Interviewer: The target is a DUF1653 domain-containing protein from Pseudoalteromonas sp.

Target sequence: MTNTSIPPVGSIWIHSSGREYSVLAIANRASKDLEKYPVTVVYKNSFIGSVWSRPVNDWHRSMTRTSLTLS

Starting nanobody, numbered sequentially along the chain: QVQLVESGGGVVQAGGSLRLSCAASGSTSNITRMAWYRQAPGNVRRLVAAINVKDGTANYEDSVRGRFTISRDNAENTVSLQMNSLKPEDTAIYYCNVLWYSPRTGTRKVSWGQGTQVTVSS

The predicted pose of the binder on its target:
Amino acid sequence: MTNTSIPPVGSIWIHSSGREYSVLAIANRASKDLEKYPVTVVYKNSFIGSVWSRPVNDWHRSMTRTSLTLS
Amino acid sequence: QVQLVESGGGVVQAGGSLRLSCAASGSTSNITRMAWYRQAPGNVRRLVAAINVKDGTANYEDSVRGRFTISRDNAENTVSLQMNSLKPEDTAIYYCNVLWYSPRTGTRKVSWGQGTQVTVSS
Repeated sequence: MTNTSIPPVGSIWIHSSGREYSVLAIANRASKDLEKYPVTVVYKNSFIGSVWSRPVNDWHRSMTRTSLTLS
Repeated sequence: QVQLVESGGGVVQAGGSLRLSCAASGSTSNITRMAWYRQAPGNVRRLVAAINVKDGTANYEDSVRGRFTISRDNAENTVSLQMNSLKPEDTAIYYCNVLWYSPRTGTRKVSWGQGTQVTVSS
């Protein structure tokens, strides 16, 4: 069963590798063609600042939510 | 479930040193990451240092690199933060944090300690 809940913008997550990320944006929220334009999490590494994206249906496989938010 | 107890906080003069300790208990064989966060007055809690349990790799916030050292005692399930050359800007509540795997639910979990105050006077 794939968790497809959308992480809130500003939420802070720990990747299974131990790296910390914050959610910057959710792309394609209005998509009517999820195969071509999947709902996508845009996120940033807390230390390095690099920005990444992945589909929301792949978010929860490796990401664990903290109780923290950016503000 | 994993319980965390921090110790070692206190008041110290600028330039001084403190060593924080965090003892983990419970389902400790499934801990994969141990970390220290801090929250200064009026600010959000942010990551200071983290250590990967499997390979021992440590990562640091830029402002503490070279002054702070995170280390782990595998036998004791204790993570420590050696803080040298302390500055007033390091004043904060320091929180221990672990990432662990719950085999009962098949999910990863995050646990937090209650925090220990560090105050650096000028």

Designer: All structures and binding effects here come from computation, not measurement.

Interviewer: Is the candidate with R33K and L99V predicted to bind more tightly or more loosely than the start?

Designer: Far more loosely, with no reliable pose. The binder's Arg33, in CDR1, originally touches target Ile14 and hydrogen-bonds to the Gly18 backbone, while its Leu99, in CDR3, rests on target Thr64. Both replacements are shorter and may fall short, but their effects can't be separated.

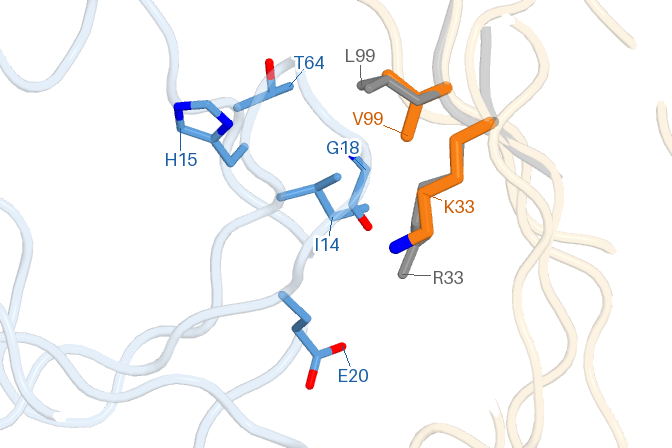
R33K and L99V laid onto the starting pose near target Ile14, Gly18 and Thr64, with old side chains gray, new ones orange and target residues blue. Dashes in these pictures mark polar contacts in a single prediction; the description keeps to bonds found in a majority of the models.

Interviewer: Is L99F expected to enhance or reduce affinity?

Designer: It is expected to reduce it. A rigid ring replaces the leucine against target Thr64, and the complex becomes too uncertain to show why that hurts.

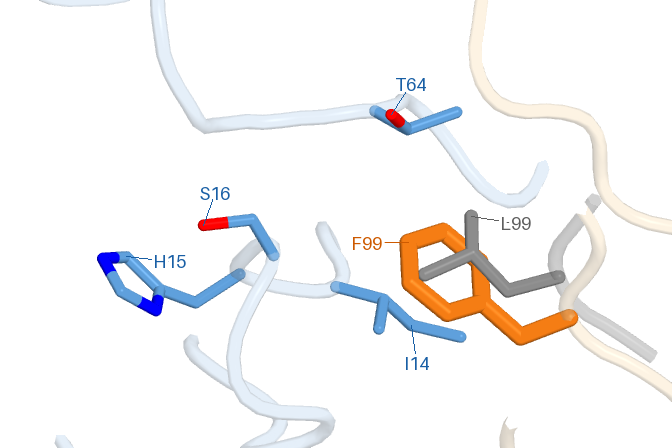
L99F near target Ile14, His15, Ser16 and Thr64.

Interviewer: Does V110L, in CDR3, disrupt association?

Designer: No, predicted association is about the same. Valine contacts target Thr64, and the longer leucine also reaches Ile14 and Thr66. However, binder Trp112 loses its hydrogen bond to target Ser67, perhaps cancelling the gain. The starting design stays.

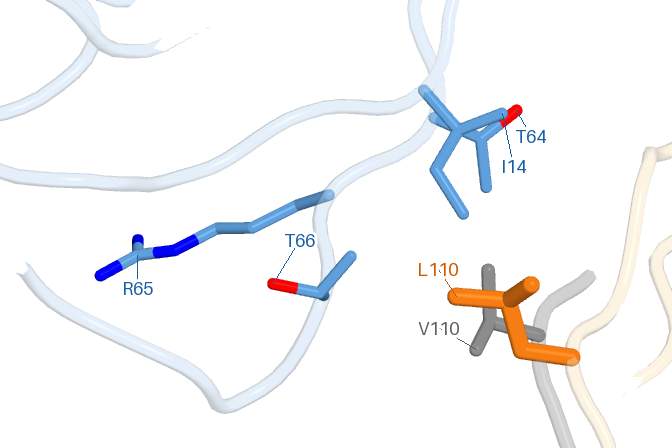
V110L near target Ile14, Thr64 and Thr66.

Interviewer: How would L99W with R108P change engagement?

Designer: They greatly weaken modelled engagement, leaving no dependable pose. The binder's Arg108, in CDR3, hydrogen-bonds to target Thr64 and the backbone of His60 and Arg61. Proline can't donate such bonds, and tryptophan adds considerable bulk where leucine meets Thr64. Either could be responsible.

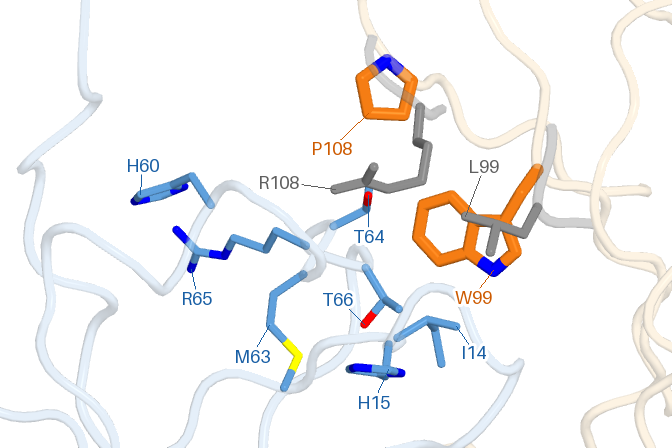
L99W and R108P near target Ile14, His60 and Thr64.

Interviewer: Does L99Y make binding tighter or looser?

Designer: Much looser, by prediction. Tyrosine brings a ring and a polar hydroxyl to leucine's spot against target Thr64. No convincing arrangement emerges, so the cause remains open.

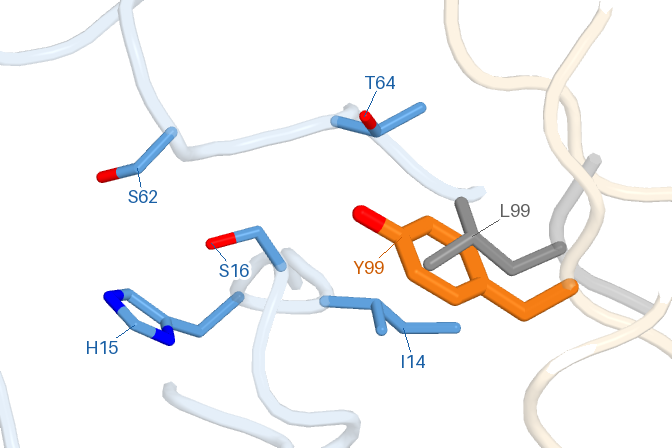
L99Y near target Ile14, Ser16 and Thr64.

Interviewer: What is V110Q expected to do to affinity?

Designer: Reduce it sharply, with no trustworthy pose. Valine offers target Thr64 a nonpolar surface, whereas glutamine's amide needs hydrogen-bond partners that it may not find there.

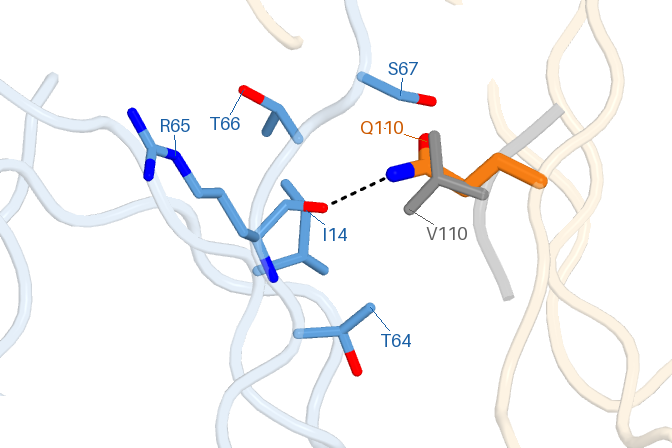
V110Q near target Ile14, Thr64 and Thr66.

Interviewer: Does T32I, in CDR1, disrupt association?

Designer: No, it promotes predicted association and becomes the best design so far. Threonine has no steady target contact, while isoleucine grazes target Ser16, and binder Arg108 now settles against that serine too. The direct contact is so light that the benefit may come from how the loops sit.

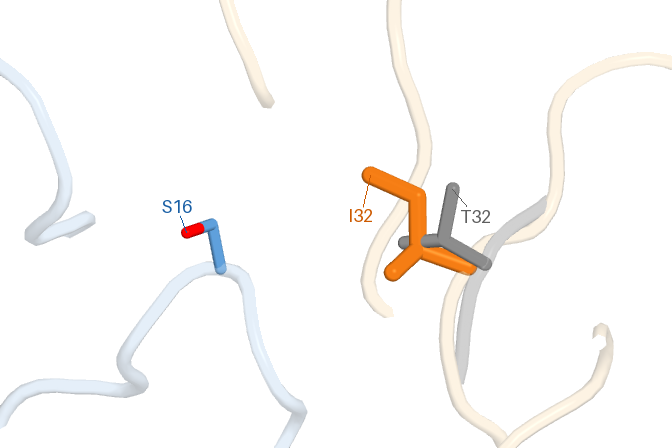
T32I near target Ser16.

Interviewer: On that design, how would R108H change engagement?

Designer: It weakens computed engagement, so arginine stays. Histidine only brushes target Ser16 and Thr64, giving up the packing on Ser62 and the hydrogen bonds to His60, Arg61 and Thr64. It is probably too short to replace them.

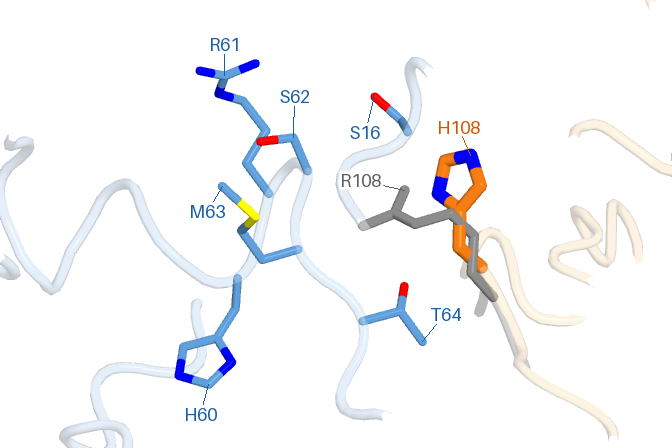
R108H near target Ser16, His60, Arg61, Ser62 and Thr64.

Interviewer: With N52I and L99F together, is binding tighter or looser than for the best design so far?

Designer: It is predicted to be tighter, and both mutations carry forward. In CDR2, isoleucine trades asparagine's hydrogen bond to the target's Ser17 backbone for packing on Gly18. Phenylalanine keeps leucine's contacts with target Ile14 and Thr64 and spreads over His15, Ser16 and Gly18.

Elsewhere, binder Arg33 exchanges its Gly18 hydrogen bond for a salt bridge with target Glu20. Binder Ala50 picks up target Phe47 as binder Glu61 lets go, and binder Arg108 leaves target Ser62. L99F alone fares poorly on the starting design, so the ring may need Ile32, Ile52 or both. Neither new mutation can take sole credit.

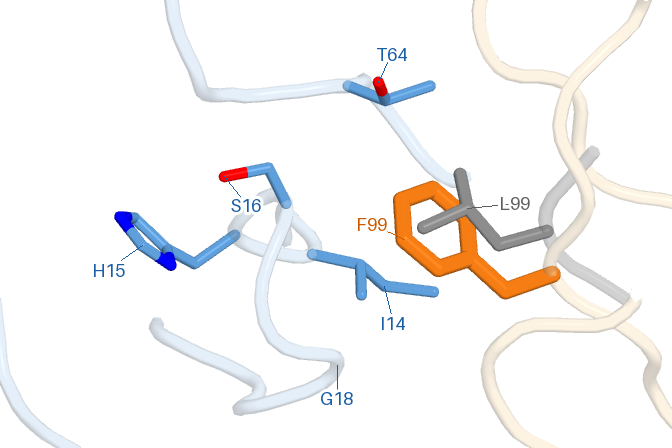
L99F near target Ile14, His15, Ser16, Gly18 and Thr64.

Interviewer: In this background, is V110L expected to enhance or reduce affinity?

Designer: It is expected to enhance it, giving a new best design so far. Valine now only skims target Ile14, Thr64 and Arg65, whereas leucine packs against Ile14 and Thr66. Its extra reach seems to close a gap, so a mutation that is neutral earlier pays off in changed surroundings.

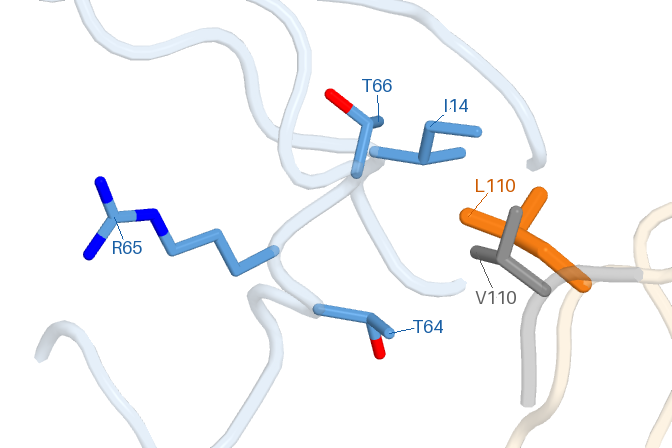
V110L near target Ile14, Thr64, Arg65 and Thr66.

Interviewer: Does L110R disrupt association?

Designer: Yes, severely in the model. Arginine keeps target Thr66 but loses Ile14, and the binder shifts. Its framework residue Tyr37 loses target Glu20 and Leu68, and its Val44 loses target Ser71. New contacts from binder Ile52 and Arg108 don't compensate. A charge probably sits badly beside the nonpolar Ile14.

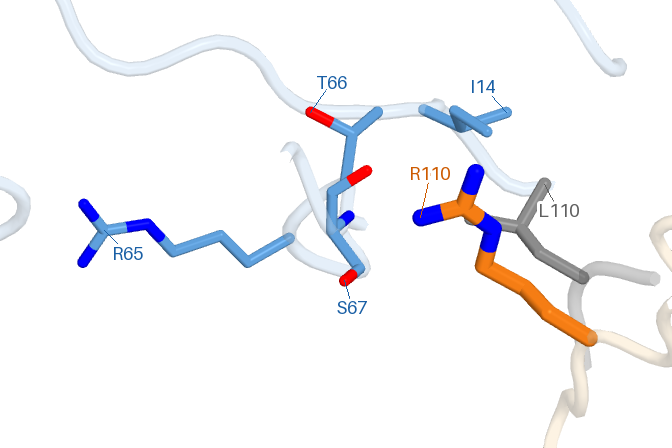
L110R near target Ile14, Arg65 and Thr66.

Interviewer: How would F99W change engagement?

Designer: It weakens predicted engagement greatly. Tryptophan retains target Ile14, Ser16 and Gly18 but loses His15 and Thr64. The larger ring apparently can't lie the way phenylalanine does.

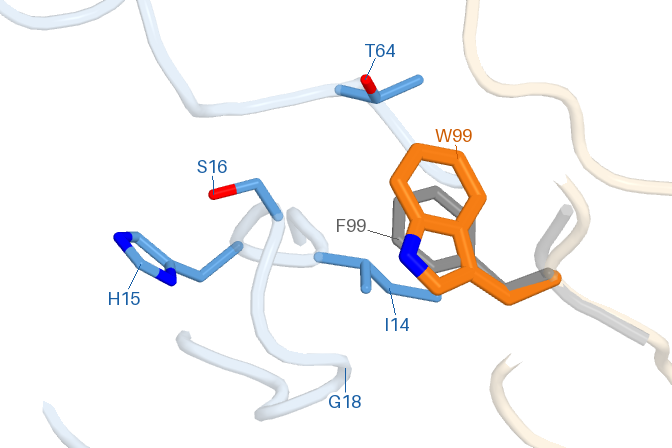
F99W near target Ile14, His15, Ser16, Gly18 and Thr64.

Interviewer: Is binding tighter or looser with R108N?

Designer: Neither; it is predicted to bind about as well, and the mutation isn't kept. Asparagine lightly touches target Ser16 and Thr64. By now arginine only packs on Ser16, without its earlier hydrogen bonds, which may be why shortening it no longer matters much.

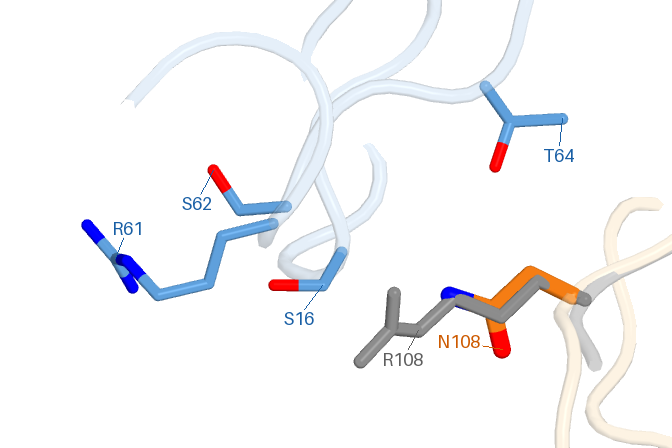
R108N near target Ser16, Arg61, Ser62 and Thr64.

Interviewer: Should L110Q enhance or reduce affinity?

Designer: It is expected to reduce it. Glutamine still reaches target Ile14 and Thr66, but binder Phe99 loses target His15 and Ser16. The polar amide may be a poorer partner for Ile14 and unsettle the ring that shares it.

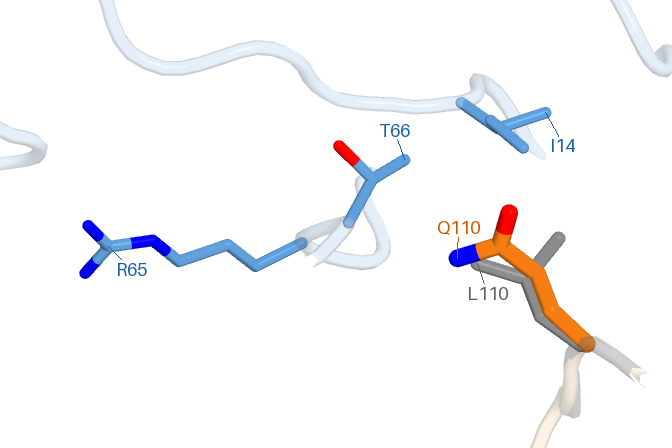
L110Q near target Ile14, Arg65 and Thr66.

Interviewer: Do N59Y and R108N together disrupt association?

Designer: Yes, modelled association suffers. In CDR2, tyrosine keeps asparagine's contact with target Phe47 and adds a hydrogen bond to Arg19, but binder Ala50 loses Phe47. The binder's Asn108 again just brushes target Ser16 and Thr64. Since R108N alone is neutral, N59Y is the likelier cause, perhaps through crowding around Phe47.

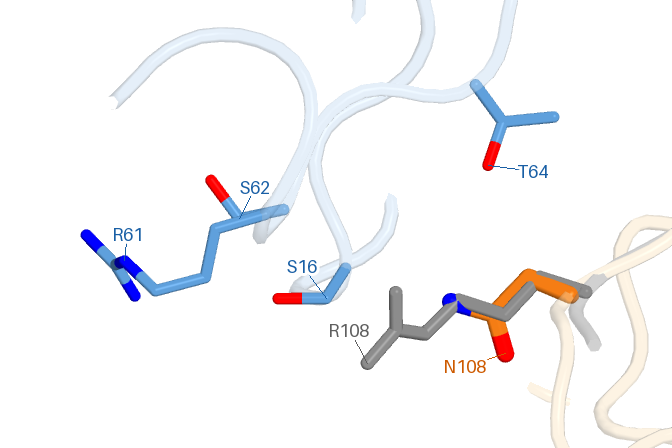
R108N near target Ser16, Ser62 and Thr64.

Interviewer: What would L110W do to engagement?

Designer: It weakens computed engagement drastically. Tryptophan extends beyond target Ile14 and Thr66 to Ser67 and Leu68, and binder Arg108 regains target Arg61 and Ser62. Yet binder Phe99 again loses target His15 and Ser16, suggesting that the added bulk disturbs more valuable packing.

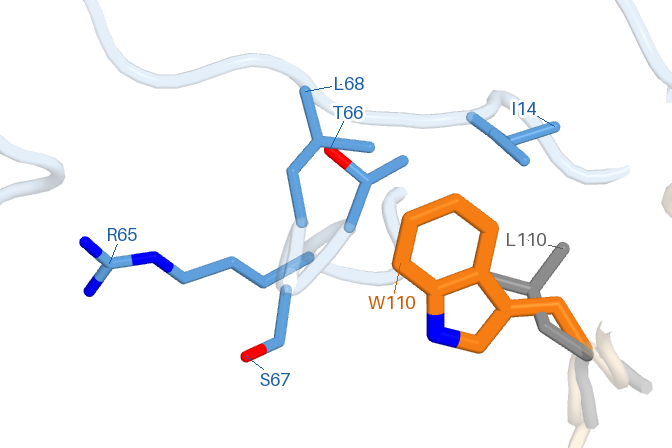
L110W near target Ile14, Thr66, Ser67 and Leu68.

Interviewer: Do I32L and F99Y tighten or loosen binding?

Designer: They are predicted to loosen it a great deal. Leucine loses isoleucine's faint contacts with target Ser16, Ser17 and Gly18. Tyrosine keeps most of phenylalanine's partners but not target His15, although binder Arg33 recovers its bond to the target's Gly18 backbone. The altered branching or the added hydroxyl could be to blame.

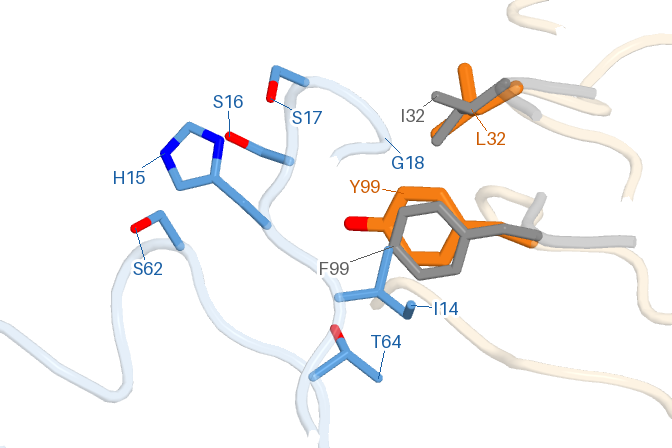
I32L and F99Y near target Ile14, His15, Ser16, Ser17 and Gly18.

Interviewer: Is F99D expected to raise or lower affinity?

Designer: To lower it steeply, with no credible pose. Aspartate removes the ring spanning target Ile14 to Thr64, and probably puts a charge where shedding water is costly.

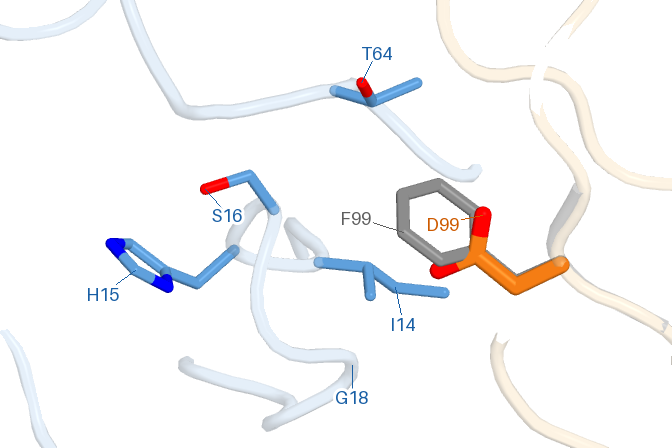
F99D laid onto the earlier pose near target Ile14, His15, Ser16, Gly18 and Thr64.

Interviewer: Does S102N, in CDR3, disrupt association?

Designer: No, predicted association is essentially unaffected. Neither serine nor asparagine makes steady contact with the target, and the mutation isn't kept.

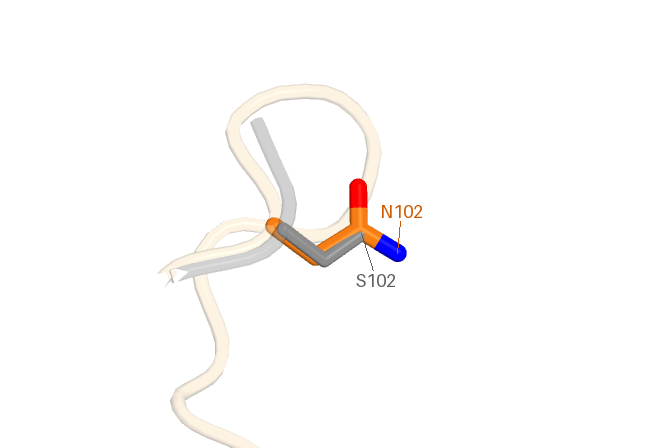
S102N, with no target residue close enough to be drawn.

Interviewer: Which design is best overall?

Designer: The one carrying T32I, N52I, L99F and V110L. It is predicted to bind far better than the start, with a confidently modelled interface.

Final sequence: QVQLVESGGGVVQAGGSLRLSCAASGSTSNIIRMAWYRQAPGNVRRLVAAIIVKDGTANYEDSVRGRFTISRDNAENTVSLQMNSLKPEDTAIYYCNVFWYSPRTGTRKLSWGQGTQVTVSS

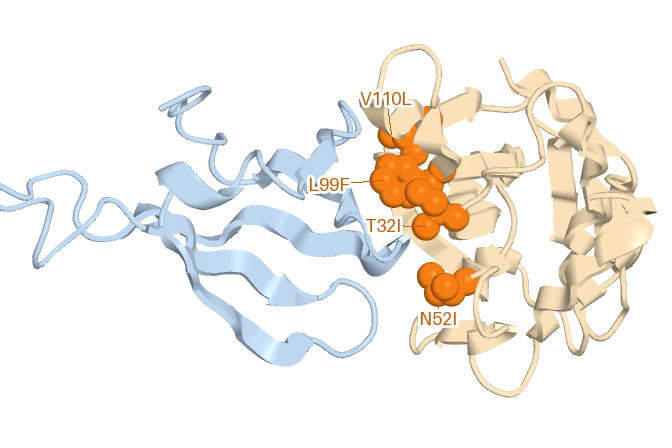
The final complex, with the target pale blue, the binder pale orange and side chains that differ from the start as orange spheres.

Interviewer: What does this target want from a binder?

Designer: The predictions favor well-fitted nonpolar side chains around target Ile14 through Gly18, Thr64 and Thr66. Binder Phe99 covers most of that patch, with Leu110 sharing Ile14, Ile52 on Gly18 and Ile32 at the edge. Phe99 and Leu110 look favorable only alongside the other changes.

Around that core, binder Arg33 forms a salt bridge and Tyr37 a hydrogen bond with target Glu20. The binder's Leu47, Ala50 and Asn59 meet target Phe47, while its Tyr37, Arg45 and Trp112 pack on target Leu68. Binder Val44 and Arg46 hold the target's tail. Most of these positions are never varied, so their importance is inferred from contacts.

In the final design, binder positions 102 and 108 tolerate asparagine. The predictions disfavor tryptophan or charge at 99 and 110, glutamine at 110, and probably tyrosine at 59 and 99. Above all, they favor preserving the fit of the binder's Phe99, even when a bulkier side chain nearby would touch more of the target.